Designing a minibinder against MraZ

MraZ is a bacterial transcriptional regulator. The site considered here combines strands and loops with exposed helices, where hydrophobic patches lie among charged side chains. Every structure and binding effect below is calculated, and none is measured.

Target sequence: MAFRGTFDYTLDAKNRLTVPAKFRASLSDGVVLAKRVAGCVAVWRPDDYDAYMQAALERFHPMSPEAEQLQRFFSANAHDTELDSAGRIMVPSFLLQHAALGKEVVVTGAGICLEVWDRGAWQEYNARLTDDVAAIQSRLGDAG

Starting binder, 69 residues: SDPRSRELVLEVIVAAIRALRDPGRLEDFERATDRALDYFRETGDTRSGAEVFDAWPIVKVEVRRKLAQ

The binder has three helices. The first lies along the target's Asp132 to Leu140, the second passes the target's Arg59, and the third runs from the target's Val37 across Tyr52 to Ile112. Each mutant is built on the reference, the best design so far, and compared with it. All substitutions are in the binder.

Problem. Consider valine 61 to alanine, in the third helix. Does it raise, lower or preserve predicted binding?

Solution. It lowers it greatly. Val61 rests against the target's Ala51 and Ile112, whereas the mutant cannot be placed reliably on the target. Alanine's lone methyl group probably leaves this hydrophobic patch underfilled.

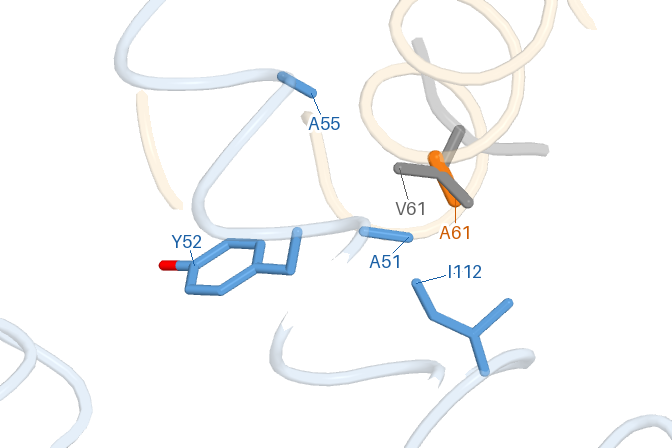
Valine 61 to alanine, laid onto the reference pose near the target's Ala51 and Ile112, with the old side chain gray, the new one orange and target residues blue. These views use one predicted model apiece and draw its polar contacts as dashes; some don't hold up in repeat predictions, and the text doesn't count them.

Problem. Does a mutant combining isoleucine 17 to phenylalanine with isoleucine 58 to tyrosine bind less well than the reference?

Solution. Yes, less well by prediction. In the first helix, Ile17 meets the target's Leu140, and in the third, Ile58 nestles among the target's Trp44, Tyr52 and Ile112. The mutant's position is uncertain. Aromatic rings may be too bulky here, but we cannot tell which substitution is responsible.

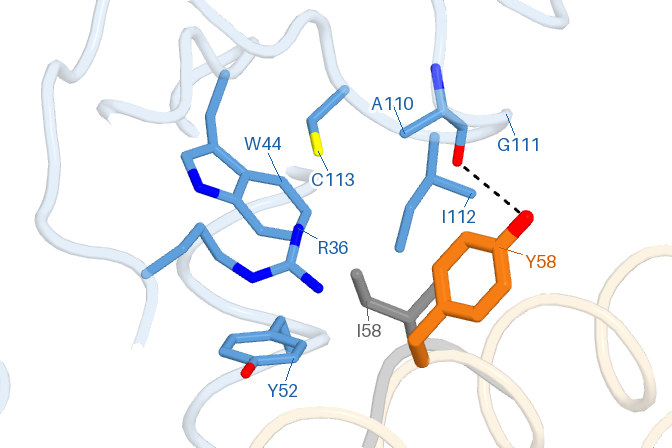
Isoleucine 58 to tyrosine, with the target's Trp44, Tyr52 and Ile112.

Problem. Is lysine 60 to glutamate, in the third helix, tolerated without loss of affinity?

Solution. No, predicted affinity is lost. Lys60 forms a salt bridge with the target's Glu58. No dependable pose emerges for the mutant, but reversing the charge would be expected to turn that attraction into repulsion.

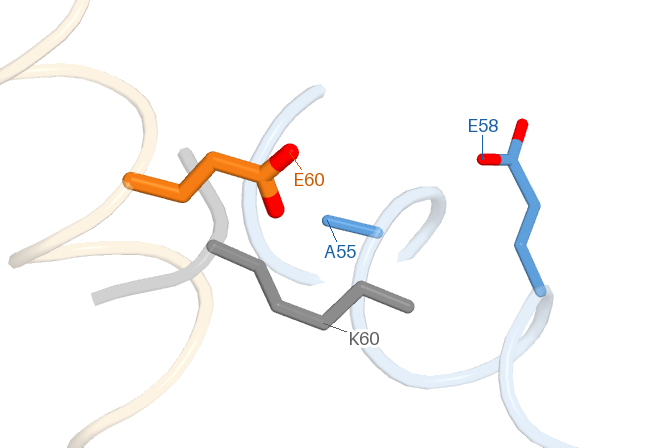
Lysine 60 to glutamate, with the target's Ala55 and Glu58.

Problem. Would glutamate 62 to aspartate, in the third helix, likely compromise the binder's hold?

Solution. Yes, the modelled hold weakens severely. Glu62 leans on the target's Ile112, and with aspartate the binding arrangement becomes unclear. Aspartate keeps the charge but is a methylene shorter and less suited to helices, and either difference could matter.

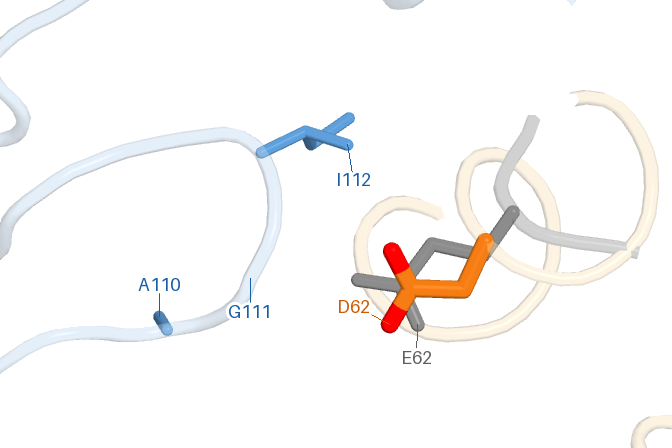
Glutamate 62 to aspartate, laid onto the reference pose beside the target's Gly111 and Ile112.

Problem. Now consider glutamate 62 to tyrosine. Does predicted binding rise, fall or hold?

Solution. It falls sharply. Tyrosine offers more surface to the target's Ile112 than glutamate does, yet the mutant finds no trustworthy placement. Since both a shorter acid and a larger ring lose, this position may need glutamate's particular reach and flexibility.

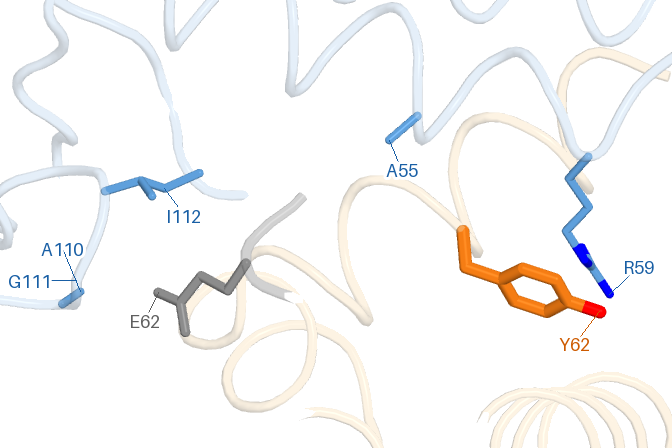
Glutamate 62 to tyrosine, laid onto the reference pose near the target's Gly111 and Ile112.

Problem. Does the arginine 18 to glutamine mutant, changed in the first helix, bind less well than the reference?

Solution. Yes, far less well in the calculation. Arg18 only grazes the target's Arg139 and Leu140, yet the mutant has no well-defined pose. Arginine's length or charge may matter, but such light contact does not explain so large a loss.

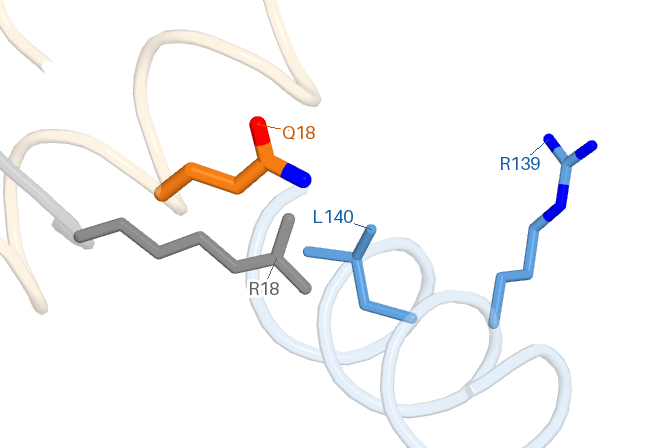
Arginine 18 to glutamine, with the target's Arg139 and Leu140.

Problem. Is isoleucine 13 to alanine, in the first helix, tolerated without loss of affinity?

Solution. Yes, and predicted affinity even improves. Ile13 sits against the target's Ile136, and Ala13 keeps that contact. Alanine favors helices, and its smaller size may let the two chains settle together more comfortably. This mutant becomes the reference.

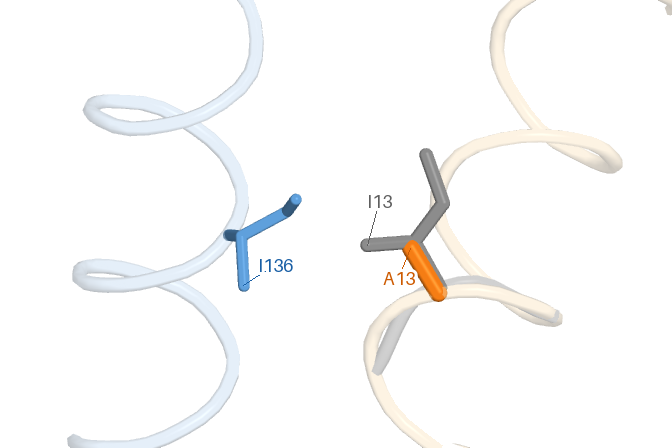
Isoleucine 13 to alanine, with the target's Ile136.

Problem. Would leucine 37 to glutamate, in the second helix, likely loosen the hold?

Solution. Yes, the prediction is much weaker. In the reference, the binder's Leu37 just brushes the target's Arg59. We might expect glutamate to make a salt bridge, but the mutant cannot be docked with any certainty. Perhaps leucine supports the binder's own fold, or the added acid sits badly near the binder's Asp34.

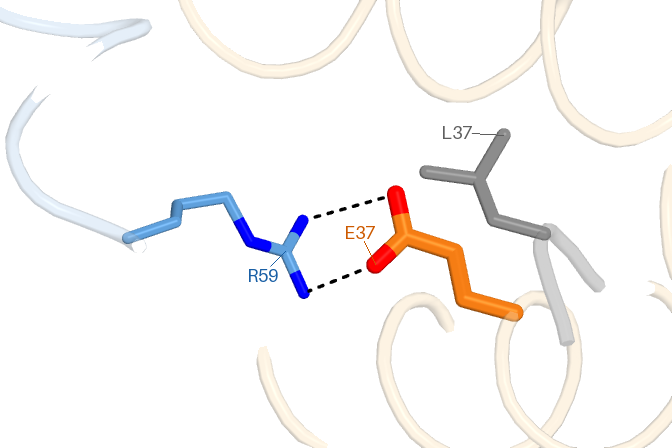
Leucine 37 to glutamate, with the target's Arg59.

Problem. Consider alanine 32 to arginine, in the second helix. Does it raise, lower or preserve predicted binding?

Solution. It roughly preserves it. Neither residue makes lasting contact with the target, so the long charged side chain presumably finds room in solvent. The reference keeps Ala32.

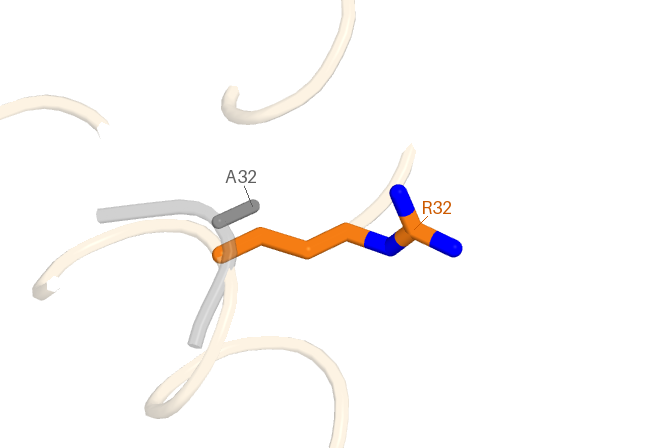
Alanine 32 to arginine, with no target residue close enough to draw.

Problem. Does the tryptophan 56 to tyrosine mutant, changed in the third helix, bind less well than the reference?

Solution. No, it is predicted to bind better. The binder's Trp56 lies against the target's Ala56 and Arg59. Tyrosine stays against Arg59 and adds a hydrogen bond to the backbone of Ala56, while the binder's Lys60 gains one to the backbone of the target's Ala55. These bonds plausibly outweigh a new approach of like charges, between the binder's Arg47 and the target's Arg128. Tyr56 is carried forward.

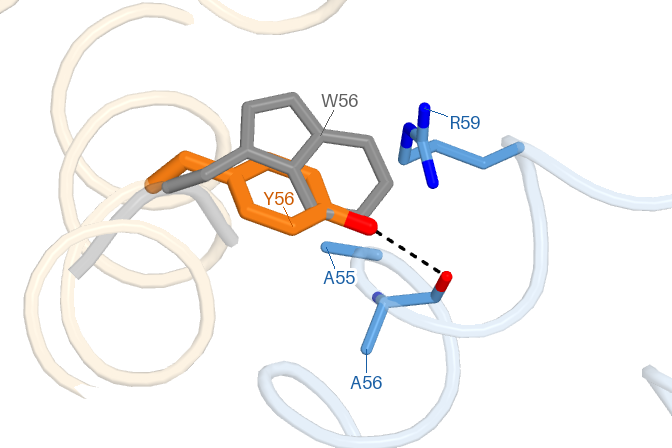
Tryptophan 56 to tyrosine, with the target's Ala55, Ala56 and Arg59.

Problem. Is tyrosine 56 to valine tolerated without loss of affinity?

Solution. No, computed affinity drops. Valine keeps neither the hydrogen bond to the target's Ala56 nor the contact with Arg59. The binder's Phe53 picks up the target's Arg59 and Phe60, and the binder's Asp54 trades a hydrogen bond to the target's Ala38 backbone for a salt bridge with Arg36, apparently without making up the loss. Valine seems too short to reach where both aromatic residues do.

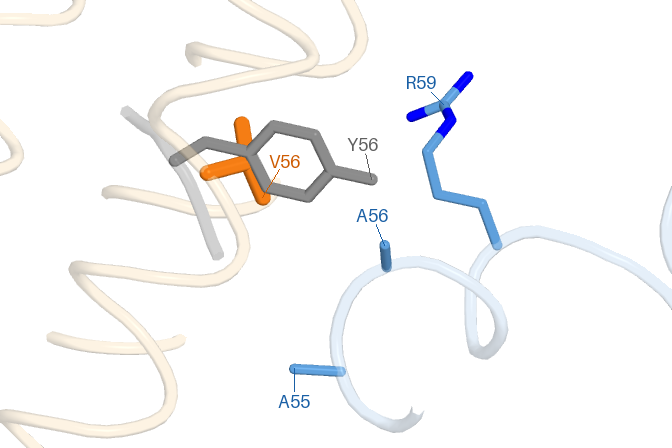
Tyrosine 56 to valine, with the target's Ala55, Ala56 and Arg59.

Problem. Would valine 14 to alanine, together with threonine 33 to valine, likely compromise the hold?

Solution. Unlikely, as the modelled hold tightens. In the first helix, Ala14 gives up valine's contact with the target's Ile136 but keeps Arg139 and Leu140. In the second, Val33 skims the target's Arg59, which threonine does not steadily reach.

Elsewhere, the binder's Glu11 gains packing and a salt bridge with the target's Arg139, and the binder's Phe53 meets the target's Phe60. The unfavorable approach to the target's Arg128 disappears, as do the binder's Asp54 hydrogen bonds with the target backbone at Arg36 and Ala38. The binder may be seated slightly differently, but neither substitution can take the credit alone. Both enter the reference.

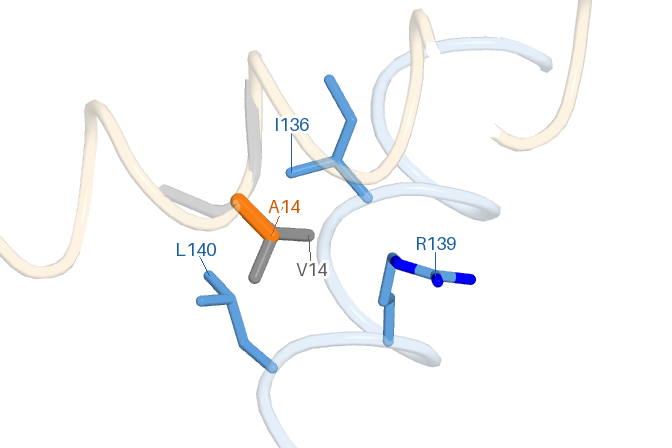
Valine 14 to alanine, with the target's Ile136, Arg139 and Leu140.

Problem. Consider glutamate 62 to asparagine. Does predicted binding rise, fall or hold?

Solution. It falls. Both side chains only brush the target's Ile112. The binder's Phe53 gains contact with the target's Arg59, while the binder's Lys60 loses its packing against the target's Ala55. These shifts explain little, but as with aspartate and tyrosine, glutamate's long, flexible, helix-friendly side chain seems hard to replace.

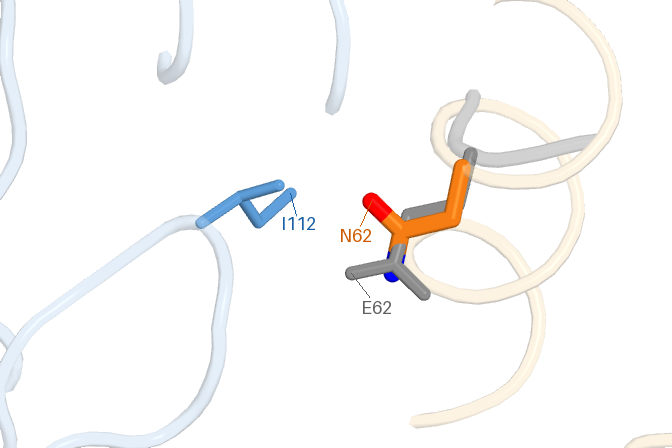
Glutamate 62 to asparagine, with the target's Ile112.

Problem. Does the proline 57 to isoleucine mutant, changed in the third helix, bind less well than the reference?

Solution. Yes, far less well by prediction. Both residues touch the target's Tyr52, Ala55 and Ala56, so we look further away. The binder's Glu11 loses its hold on the target's Arg139, and the binder's Leu37 leaves the target's Arg59, although the binder's Phe53 gains the target's Ala56 and Arg59. Proline's compact ring, or its effect on helix shape, may set how the whole binder sits.

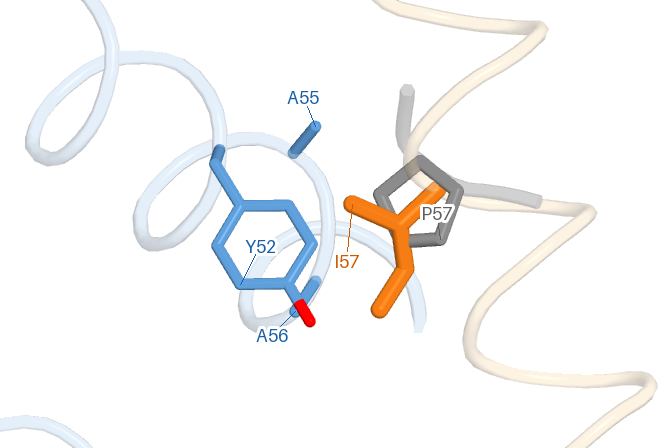
Proline 57 to isoleucine, with the target's Tyr52, Ala55 and Ala56.

Problem. Is lysine 60 to arginine tolerated without loss of affinity?

Solution. No, much predicted affinity is lost. Arginine keeps lysine's salt bridge to the target's Glu58, along with its packing and backbone hydrogen bond at Ala55. Only the packing of the binder's Glu11 on the target's Arg139 disappears, which hardly explains the drop. Taken with the glutamate mutant, this suggests that positive charge helps here but is not sufficient.

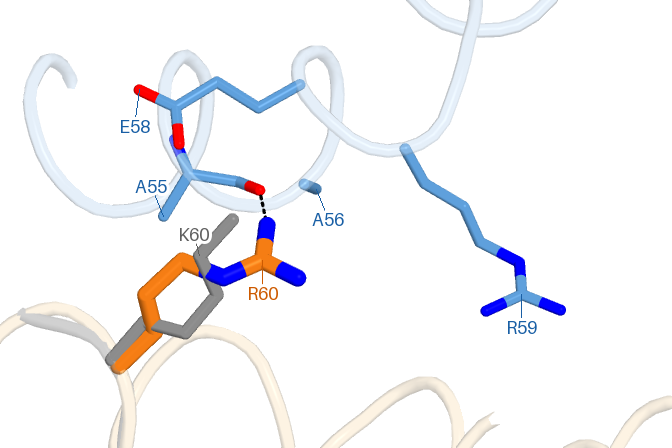
Lysine 60 to arginine, with the target's Ala55 and Glu58.

Problem. Would glutamate 11 to aspartate, together with leucine 20 to threonine, both in the first helix, likely compromise the hold?

Solution. Yes, the computed hold weakens. Asp11 keeps the salt bridge with the target's Arg139 but no longer lies along it. Position 20 stays clear of the target either way. The binder's Phe53 and Glu62 gain packing on the target's Arg59 and Ile112, respectively. The shorter acid or a less stable fold could be responsible.

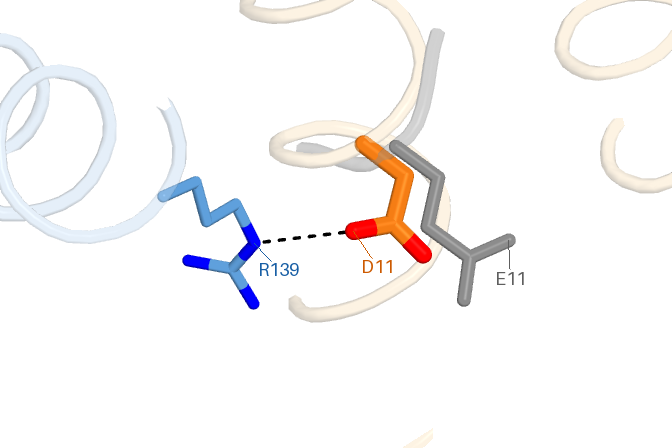
Glutamate 11 to aspartate, with the target's Arg139.

Problem. Consider valine 9 to threonine in the first helix, with glutamate 30 to arginine in the second. Do they raise, lower or preserve predicted binding?

Solution. They lower it greatly. Neither position consistently touches the target, before or after. Yet the binder's Leu37 leaves the target's Arg59, and the binder's Asp54 loses backbone hydrogen bonds involving the target's Val37 and Tyr52, while the binder's Glu62 gains packing on the target's Ile112. The effect seems indirect, perhaps through the fold or the overall charge, and cannot be assigned to either substitution.

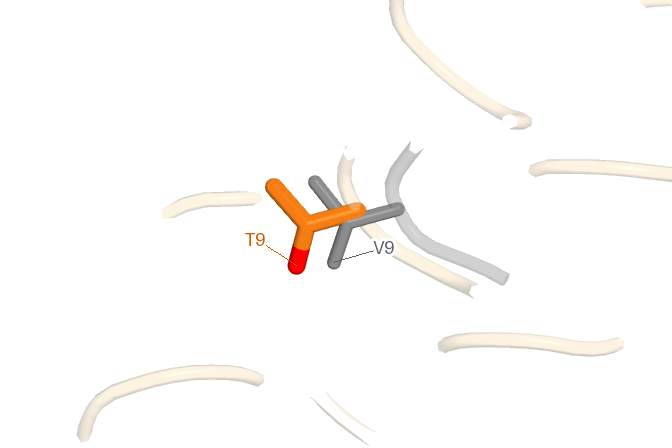
Valine 9 to threonine, with no target residue close enough to draw.

The best design overall carries isoleucine 13 to alanine, valine 14 to alanine, threonine 33 to valine and tryptophan 56 to tyrosine. It is predicted to bind far better than the starting binder, with a well-defined interface.

Final sequence: SDPRSRELVLEVAAAAIRALRDPGRLEDFERAVDRALDYFRETGDTRSGAEVFDAYPIVKVEVRRKLAQ

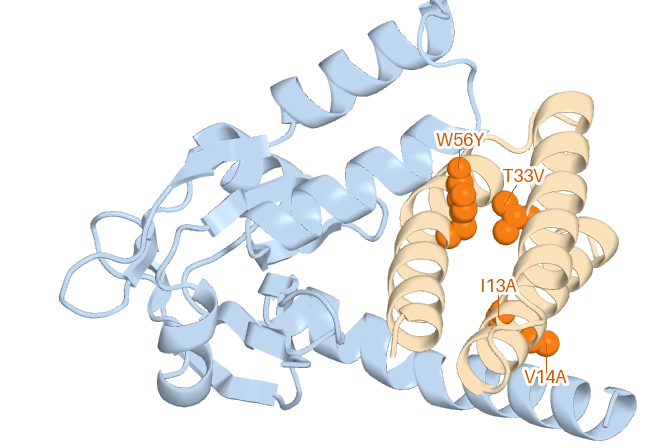
The final complex, with the target pale blue, the binder pale orange and the side chains that differ from the start as orange spheres.

What, then, does MraZ want from a binder? Along the third helix, the predictions favor compact hydrophobic residues: Pro57 against the target's Tyr52, Ala55 and Ala56, Ile58 against Trp44, Tyr52 and Ile112, and Val61 against Ala51 and Ile112. They favor lysine at 60, facing the target's Glu58, and glutamate at 62. Tyrosine does best of the residues tried at 56, although it is not among the steady contacts in the final model. The binder's Phe53 covers the target's Phe60 and Leu70, and the binder's Asp54 bonds with the target's Arg36, Val37 and Tyr52, though neither is varied here.

In the first helix, the predictions favor a small residue at 13, opposite the target's Ile136, and arginine at 18. Alanine at 14 and glutamate at 11, both facing the target's Arg139, also look suitable, on the evidence of paired substitutions only. In the second helix, they favor leucine at 37, beside the target's Arg59.

They disfavor shrinking position 61, placing an acid at 37 or 60, and putting aromatic rings at 17 and 58 together. Even substitutions that keep a charge, or that lie away from the target, can carry a large predicted cost.